The target is an XRE family transcriptional regulator from Coriobacteriales.

Target sequence: MRRLRHNNIASERVRIGESVEDVARVAGVTVSSVRKWESGEMAPSGERLVLMARHFGCTPDYLLDMTEERTGTTPTPTAR

Starting binder sequence: SEDDEEEGDGGNNPKLRKLFASVQDYAIANYFLYAFKEMARAKGIDIGHVSKRTIMSYAAEFMRITPRSRLSAEKFADFALAKLQ

The predicted pose of the binder on its target:
């Protein structure tokens, strides 16, 4: 599929066996929004991204394809 | 009360989208803004009075660690100021 303009939202959803509806519920958005995020047509907000990362058990950096590492220390500053 | 696919902070804002070369860069900017706000809250920084120069200074560090992005510190600062004001 598209690698340079994609994110890892779809791959993480499939990895845990969930539907687009499940992710929409987690992120608090419509199914349409999730589909557009997965296709790379639309950007999620930072808040929605963090909700999804927590749900999938990965980092926001990984979801945005900023790193190859699914977990671990993020290179970007965040408050904990 | 939001009724859009995205929180009202401009995930679909066509004016702000034009600052970035890609939707991925816009998503990275969304995340950097979140991180900046969390850092500011933790440090007690008043983001209502933060200058573009100050935002650019913090953003420069982010840009060094995102080699897959064409995001510039100035573009991020313009984006962040639009969102914070």
């Amino acid at each position: 599929m598209r690698r340079l303009r994609h994110n890892n939202i779809a791959s993480e959803r499939v990895r845990i066996g969930e539907s687009v509806e499940d992710v929409a519920r987690v992120a608090g958005v419509t199914v349409s929004s999730v589909r557009k995020w997965e296709s790379g047509e639309m950007a999620p907000s930072g808040e929605r991204l963090v909700l999804m990362a927590r749900h999938f058990g990965c980092t926001p950096d990984y979801l945005l394809d900023m790193t190859e590492e699914r977990t671990g220390t993020t290179p970007t500053p965040t408050a904990r | 009360s939001e009724d859009d696919e995205e929180e009202g902070d401009g995930g679909n804002n066509p004016k702000l989208r034009k600052l970035f070369a890609s939707v991925q860069d816009y998503a990275i900017a969304n995340y950097f803004l979140y991180a900046f706000k969390e850092m500011a809250r933790a440090k007690g920084i008043d983001i209502g009075h933060v200058s573009k120069r100050t935002i650019m200074s913090y953003a420069a560090e982010f840009m060094r660690i995102t080699p897959r992005s064409r995001l510039s510190a100035e573009k991020f600062a313009d984006f962040a100021l639009a969102k914070l004001q």

Every structure and every effect on binding described here is computed, not measured.

## Mutant 1: A27→Y

Binder A27, in helix 2, rests against target A43. In the A27→Y variant, the binder's predicted hold on the target is far weaker. No reliable bound arrangement emerges, and the likely reading is that an aromatic ring cannot fit where a methyl group sits. The starting design remains the running best.

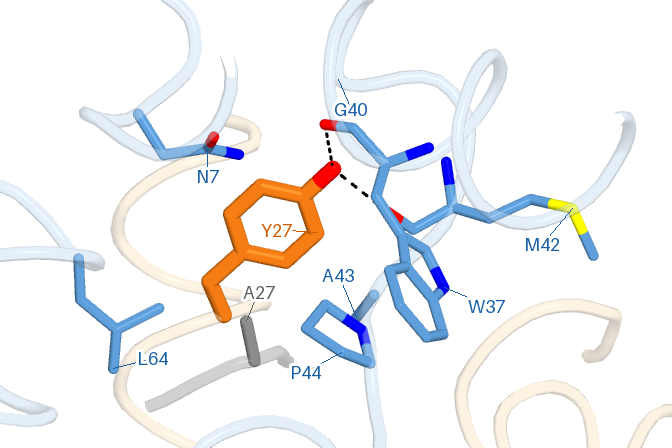
A27→Y near target A43, P44 and L64, with the old side chain gray, the new one orange and target residues blue. Only one of the repeated predictions is pictured each time, with dashes for its possible hydrogen bonds; the text follows the consensus of the predictions, so the two can differ.

## Mutant 2: N12→S, A35→V

Binder loop residue N12 lies against target M42, while A35 in helix 2 grazes target P77. The computed effect of the pair on binding is negative. S12 hardly reaches M42 and V35 has no stable partner. The binder shifts and its N30 and F32 lose their contacts, which may explain the decline, though neither substitution is isolated.

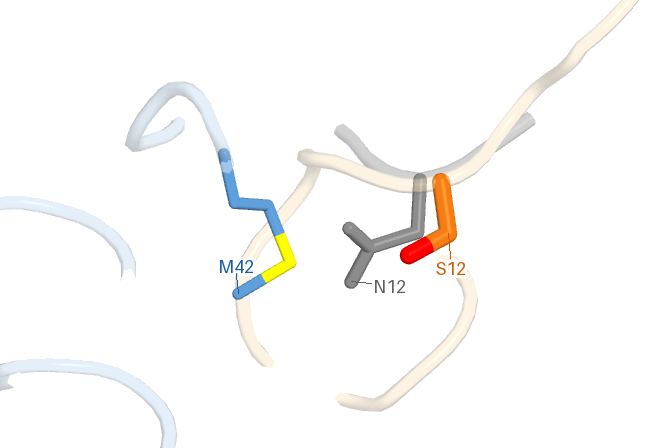
N12→S beside target M42.

## Mutant 3: A27→Q, Y31→K

In binder helix 2, A27 touches target A43, and Y31 lies on target L49, P60 and L64 while hydrogen-bonding to D61. Model output for the pair: severely impaired binding. Q27 adds hydrogen bonds to target H6 and N7, and K31 forms a salt bridge with D61 but loses P60. The binder moves, suggesting that new polar links cannot make up for disturbed packing.

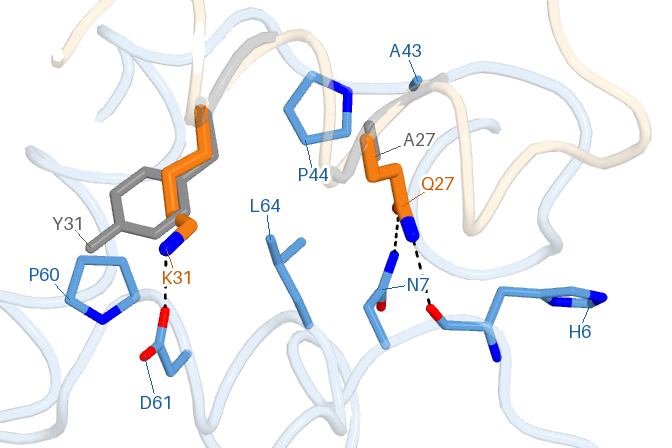
A27→Q and Y31→K with target H6, N7, A43, P60 and D61.

## Mutant 4: Y31→F, F32→L

Binder Y31 hydrogen-bonds to target D61, and its neighbor F32 leans on target M66. Carrying both substitutions, the binder is predicted to bind less well than the running best. F31 keeps the nonpolar contacts but has no hydroxyl for D61, and L32 lets go of M66. Either loss could be responsible.

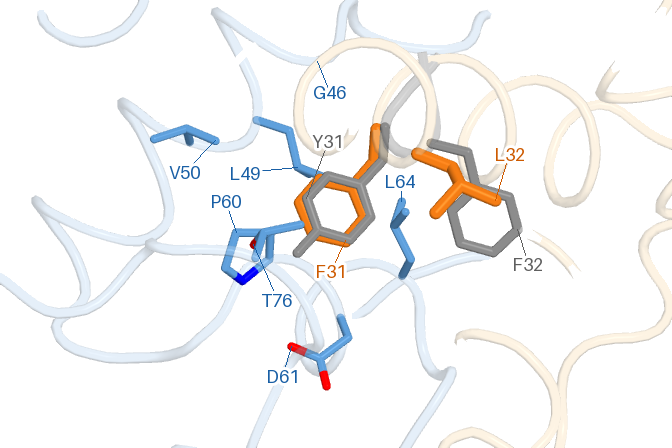
Y31→F and F32→L near target L49, P60, D61 and L64.

## Mutant 5: E5→N, K37→R

Binder loop residue E5 touches target M42 and makes a backbone hydrogen bond to target S33; K37 in helix 2 pairs with target E47. By the model's reckoning, this variant is about as good a binder as the running best. R37 preserves the salt bridge while N5 disengages, so the E5 contacts appear dispensable. Neither substitution is kept.

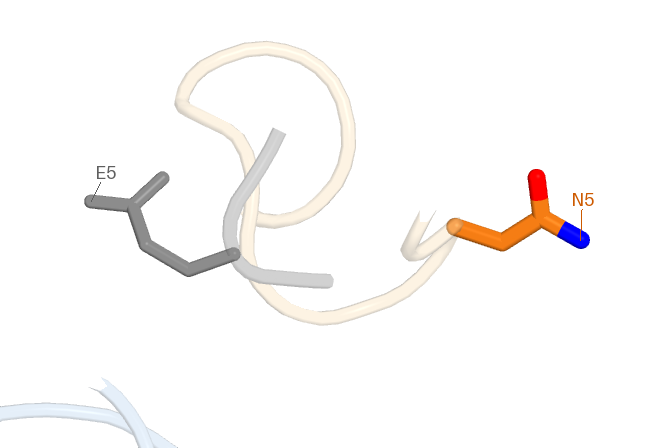
E5→N, with the old binder overlaid on the new pose and no target residue close enough to draw.

## Mutant 6: E6→W, R68→L

In the binder's loops, E6 touches target P44 and hydrogen-bonds to S45, and R68 forms salt bridges with target D65 and E68. With both replaced, this binder is expected to grip the target about the same. Neither new side chain finds a lasting contact. The original polar links probably add little, as is common where water competes for them. The running best stands.

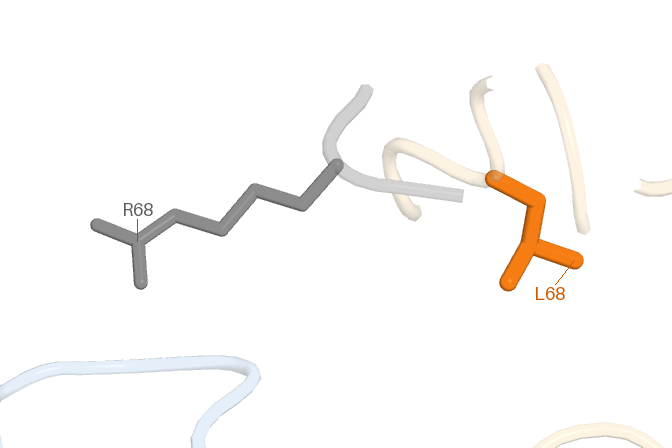
R68→L, with the old binder superimposed on the new pose and no target residue in drawing range.

## Mutant 7: N30→S

Binder N30, in helix 2, hydrogen-bonds to the backbone of target P44 and touches S45. In the N30→S variant, the modelled hold on the target is weaker. Serine still meets S45 but loses the hydrogen bond, presumably because it is too short to reach.

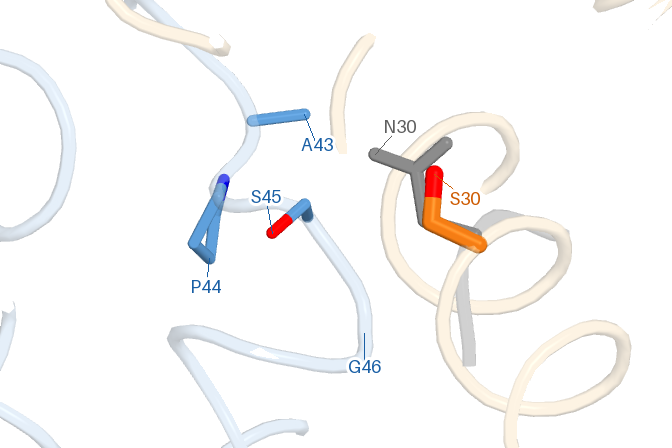
N30→S beside target P44 and S45.

## Mutant 8: E6→D

This substitution shortens the binder's acidic loop side chain that contacts target P44 and S45. The predicted effect of E6→D on binding is roughly neutral. The binder shifts and D6 holds no steady contact, again suggesting that this position contributes little. E6 stays.

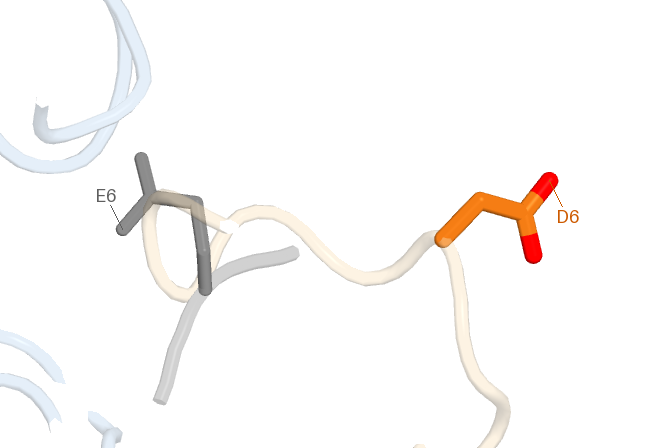
E6→D, with the old binder laid over the new pose and no target residue near enough to show.

## Mutant 9: E5→S, Y34→W

Binder E5 contacts target S33 and M42, and Y34 in helix 2 covers target G46, E47 and V50. Model output for the pair: improved binding. S5 only brushes S33, while W34 covers the same patch as tyrosine and reaches target T78. Binder Y31 also gains target M66. The broader indole ring is a plausible cause, but it is not tested alone. Both substitutions enter the running best.

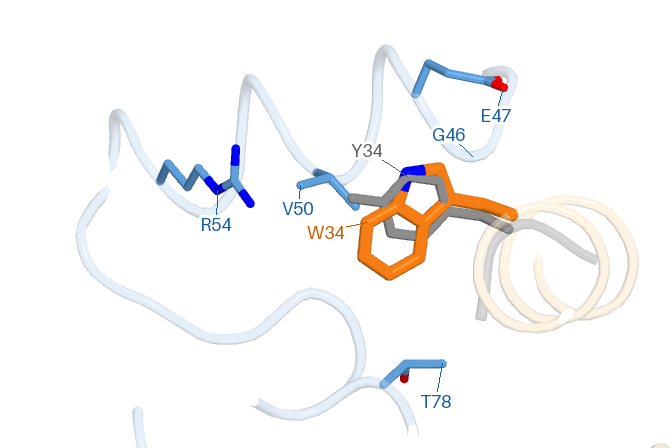
Y34→W against target G46, E47, V50 and T78.

## Mutant 10: S5→Q

The binder's newly adopted S5 makes only glancing contact with target S33. Carrying S5→Q, the binder is essentially unchanged in computed binding. Glutamine settles on no partner, consistent with a tolerant loop position, and S5 is retained.

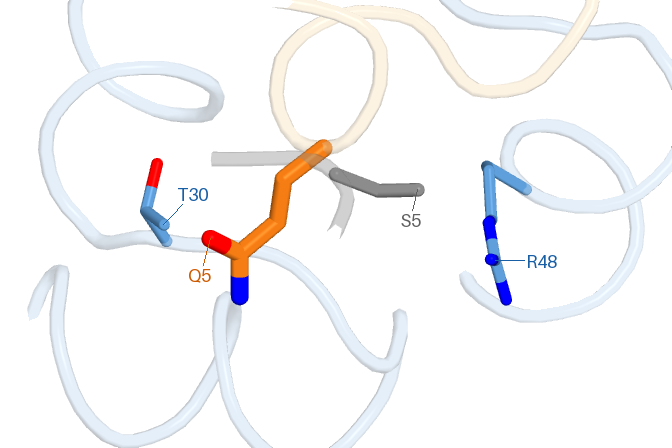
S5→Q with target T30 and R48.

## Mutant 11: I28→S, R68→Y

Binder I28, in helix 2, sits on target L64 and M66, and loop residue R68 now also touches M66. By the model's reckoning, this variant is a much weaker binder than the running best. Y68 keeps M66, but S28 scarcely reaches either residue, and binder Y31 loses its hydrogen bond to target D61. Lost hydrophobic packing at position 28 is the likelier cause, although Y68 may contribute.

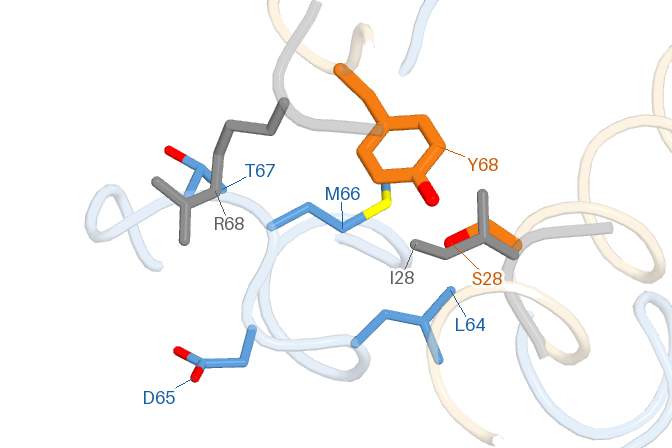
I28→S and R68→Y near target L64, D65 and M66.

## Mutant 12: D9→N, G11→L

In the binder's first loop, D9 skims target A43, P44 and S45, and G11 skims target M42. With both substitutions, this binder is predicted to grip the target worse. N9 gains a hydrogen bond to the A43 backbone, but L11 makes only faint contacts and binder N12 leaves M42. Replacing a flexible glycine may distort the loop, though the two effects are not separated.

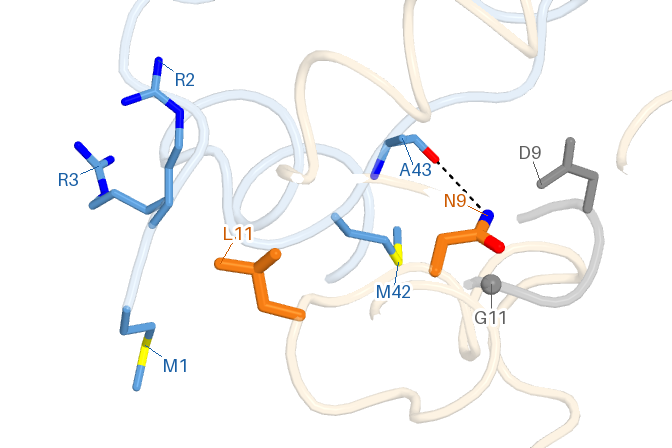
D9→N and G11→L near target M1, M42 and A43, with the old binder overlaid on the new pose.

## Mutant 13: Y26→D

Binder Y26, in helix 2, lies against target A43. In the Y26→D variant, the computed hold on the target is weaker. Aspartate hardly meets A43, and a short, charged side chain is probably poor cover for that methyl group.

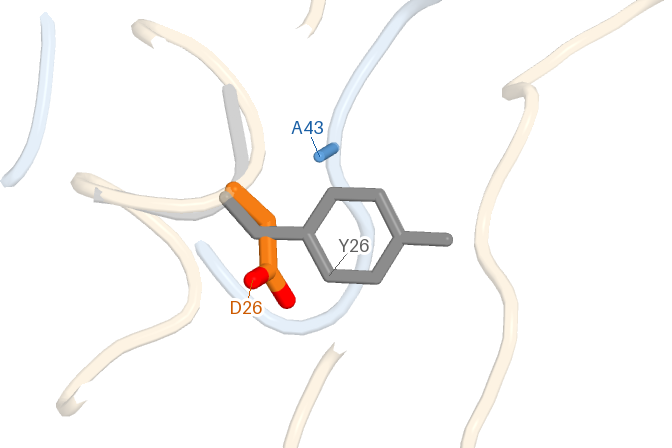
Y26→D beside target A43.

## Mutant 14: Q24→E

Binder Q24, in helix 2, hydrogen-bonds to the backbone of target L64. The modelled effect of Q24→E on binding is about neutral. Glutamate hydrogen-bonds to target H6 instead, so one polar link seems to offset the other. Q24 stays.

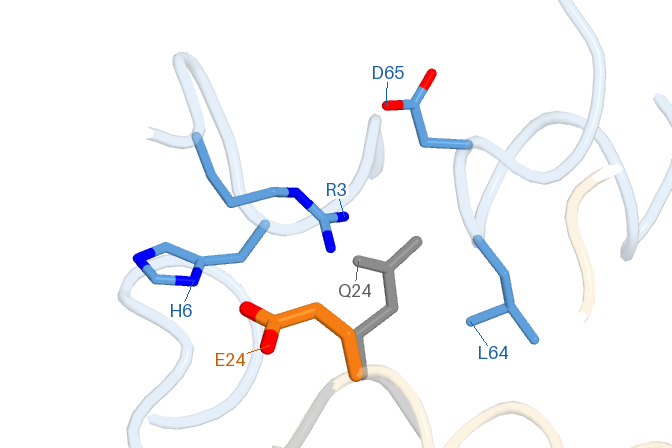
Q24→E with target H6 and L64.

## Mutant 15: G11→L, N30→Y

Binder G11 grazes target M42, and N30 contacts target S45 and the backbone of P44. Model output for the pair: greatly impaired binding. The binder cannot be placed with confidence, so no contacts explain the result. Tyrosine may be too bulky this close to the target backbone, but G11→L could share the blame.

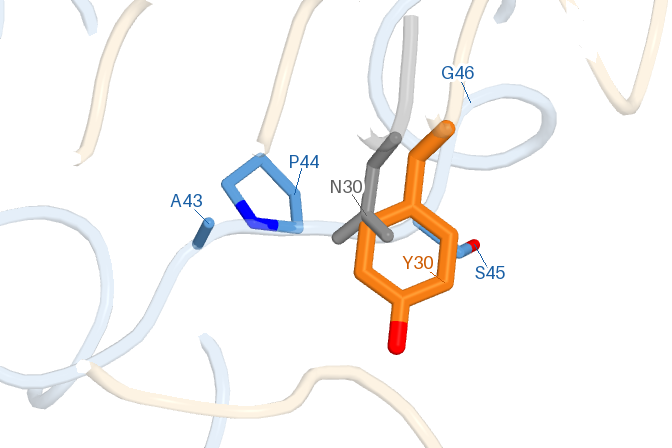
N30→Y near target A43, P44, S45 and G46.

## Mutant 16: A73→P

Binder A73, in helix 4, has no consistent contact with the target. Carrying A73→P, the binder is improved in predicted binding relative to the running best. P73 only brushes target D61, the binder shifts, and its T66 and R68 leave target M66. These contacts do not explain the gain; proline may act by restricting the local backbone. The substitution is carried forward.

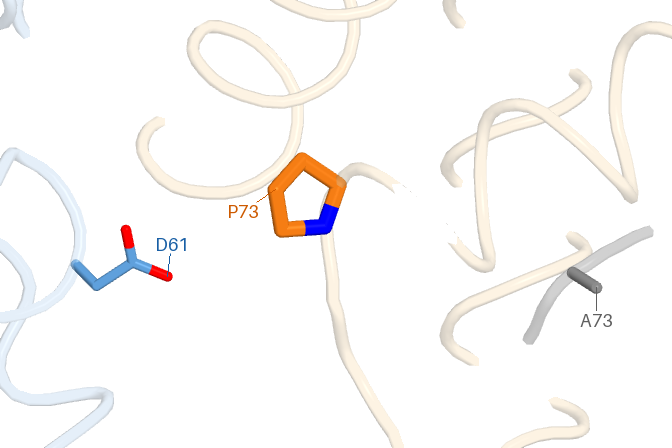
A73→P near target D61, with the old binder superimposed on the new pose.

## Mutant 17: V23→R, A27→T

In binder helix 2, V23 lies along target E41, M42 and A43, and A27 also meets A43. By the model's reckoning, this variant is a far weaker binder than the running best. R23 hydrogen-bonds to the E41 backbone but loses A43, T27 extends to target P44 and L64, and binder K37 loses its salt bridge to target E47. Extra bulk at either position may keep the helix from seating closely.

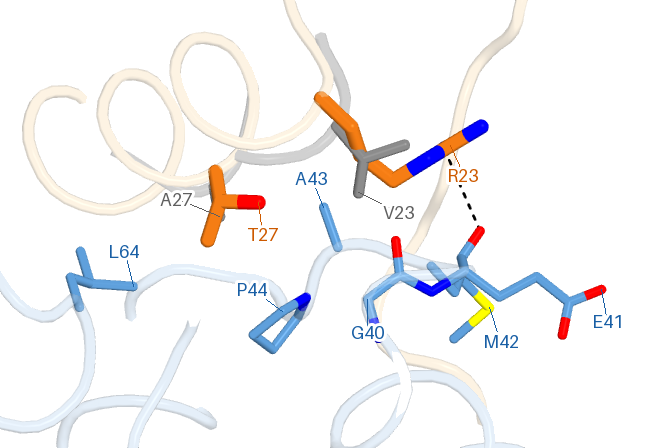
V23→R and A27→T with target E41, M42, A43, P44 and L64.

## Mutant 18: Y31→E

Binder Y31 now nestles among target L49, P60, L64 and M66 and hydrogen-bonds to D61. With Y31→E, this binder is expected to grip the target worse. Glutamate retains some packing but brings a negative charge next to D61. Repulsion and the cost of burying a carboxylate probably both count against it.

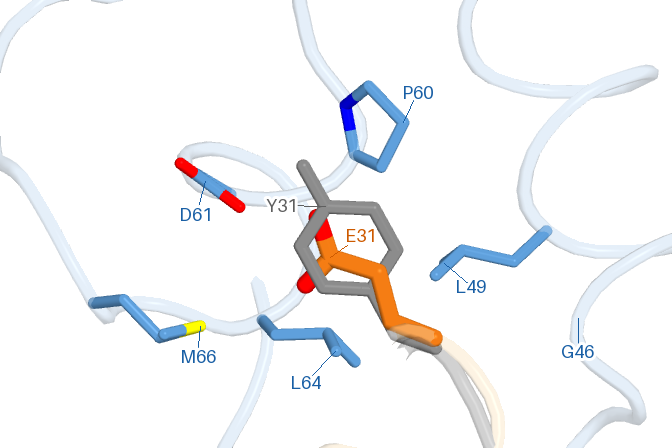
Y31→E among target L49, P60, D61, L64 and M66.

## Mutant 19: Y26→W

This substitution enlarges the binder ring that rests on target A43. In the Y26→W variant, the predicted hold on the target is weaker. Tryptophan still touches A43, but the binder moves and its N30 loses the hydrogen bond to target P44. The larger ring seems to nudge the helix out of place.

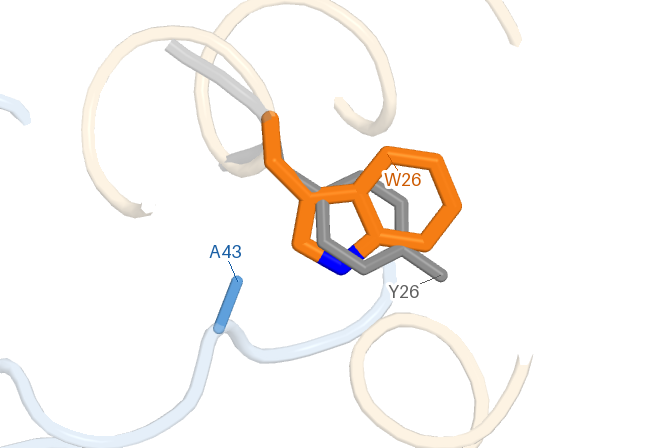
Y26→W beside target A43.

## Final design

The best design overall is mutant 16, which carries E5→S, Y34→W and A73→P. It is predicted to bind far better than the start, with a confidently modelled interface.

Final binder sequence: SEDDSEEGDGGNNPKLRKLFASVQDYAIANYFLWAFKEMARAKGIDIGHVSKRTIMSYAAEFMRITPRSRLSPEKFADFALAKLQ

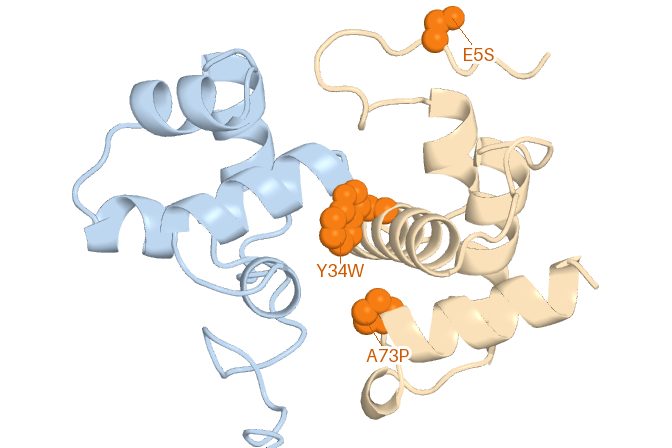
The final complex, with the target pale blue, the binder pale orange and side chains that differ from the start as orange spheres.

## What this target wants

The predictions favor a binder whose helix 2 fits closely against the target's E41 to S45 loop and the nonpolar surface of L49, P60, L64 and M66. Facing the loop, they favor binder V23, a small A27, tyrosine at 26, and asparagine at 30 to reach the target backbone. Facing the nonpolar surface, they favor hydrophobic I28 and F32, with Y31 supplying both a ring and a hydroxyl for target D61. Further along, binder W34 covers target G46, E47 and V50, and a positive side chain at 37 pairs with E47. The preferences at 23, 28, 32, 34 and 37 rest on paired substitutions and are less certain.

Outside that helix, the predictions favor proline at binder position 73 and tolerate the changes tried at 5 and 6. They argue against added bulk at 26 or 27, acidic residues at 26 or 31, shortening N30, and giving up close packing for new polar contacts.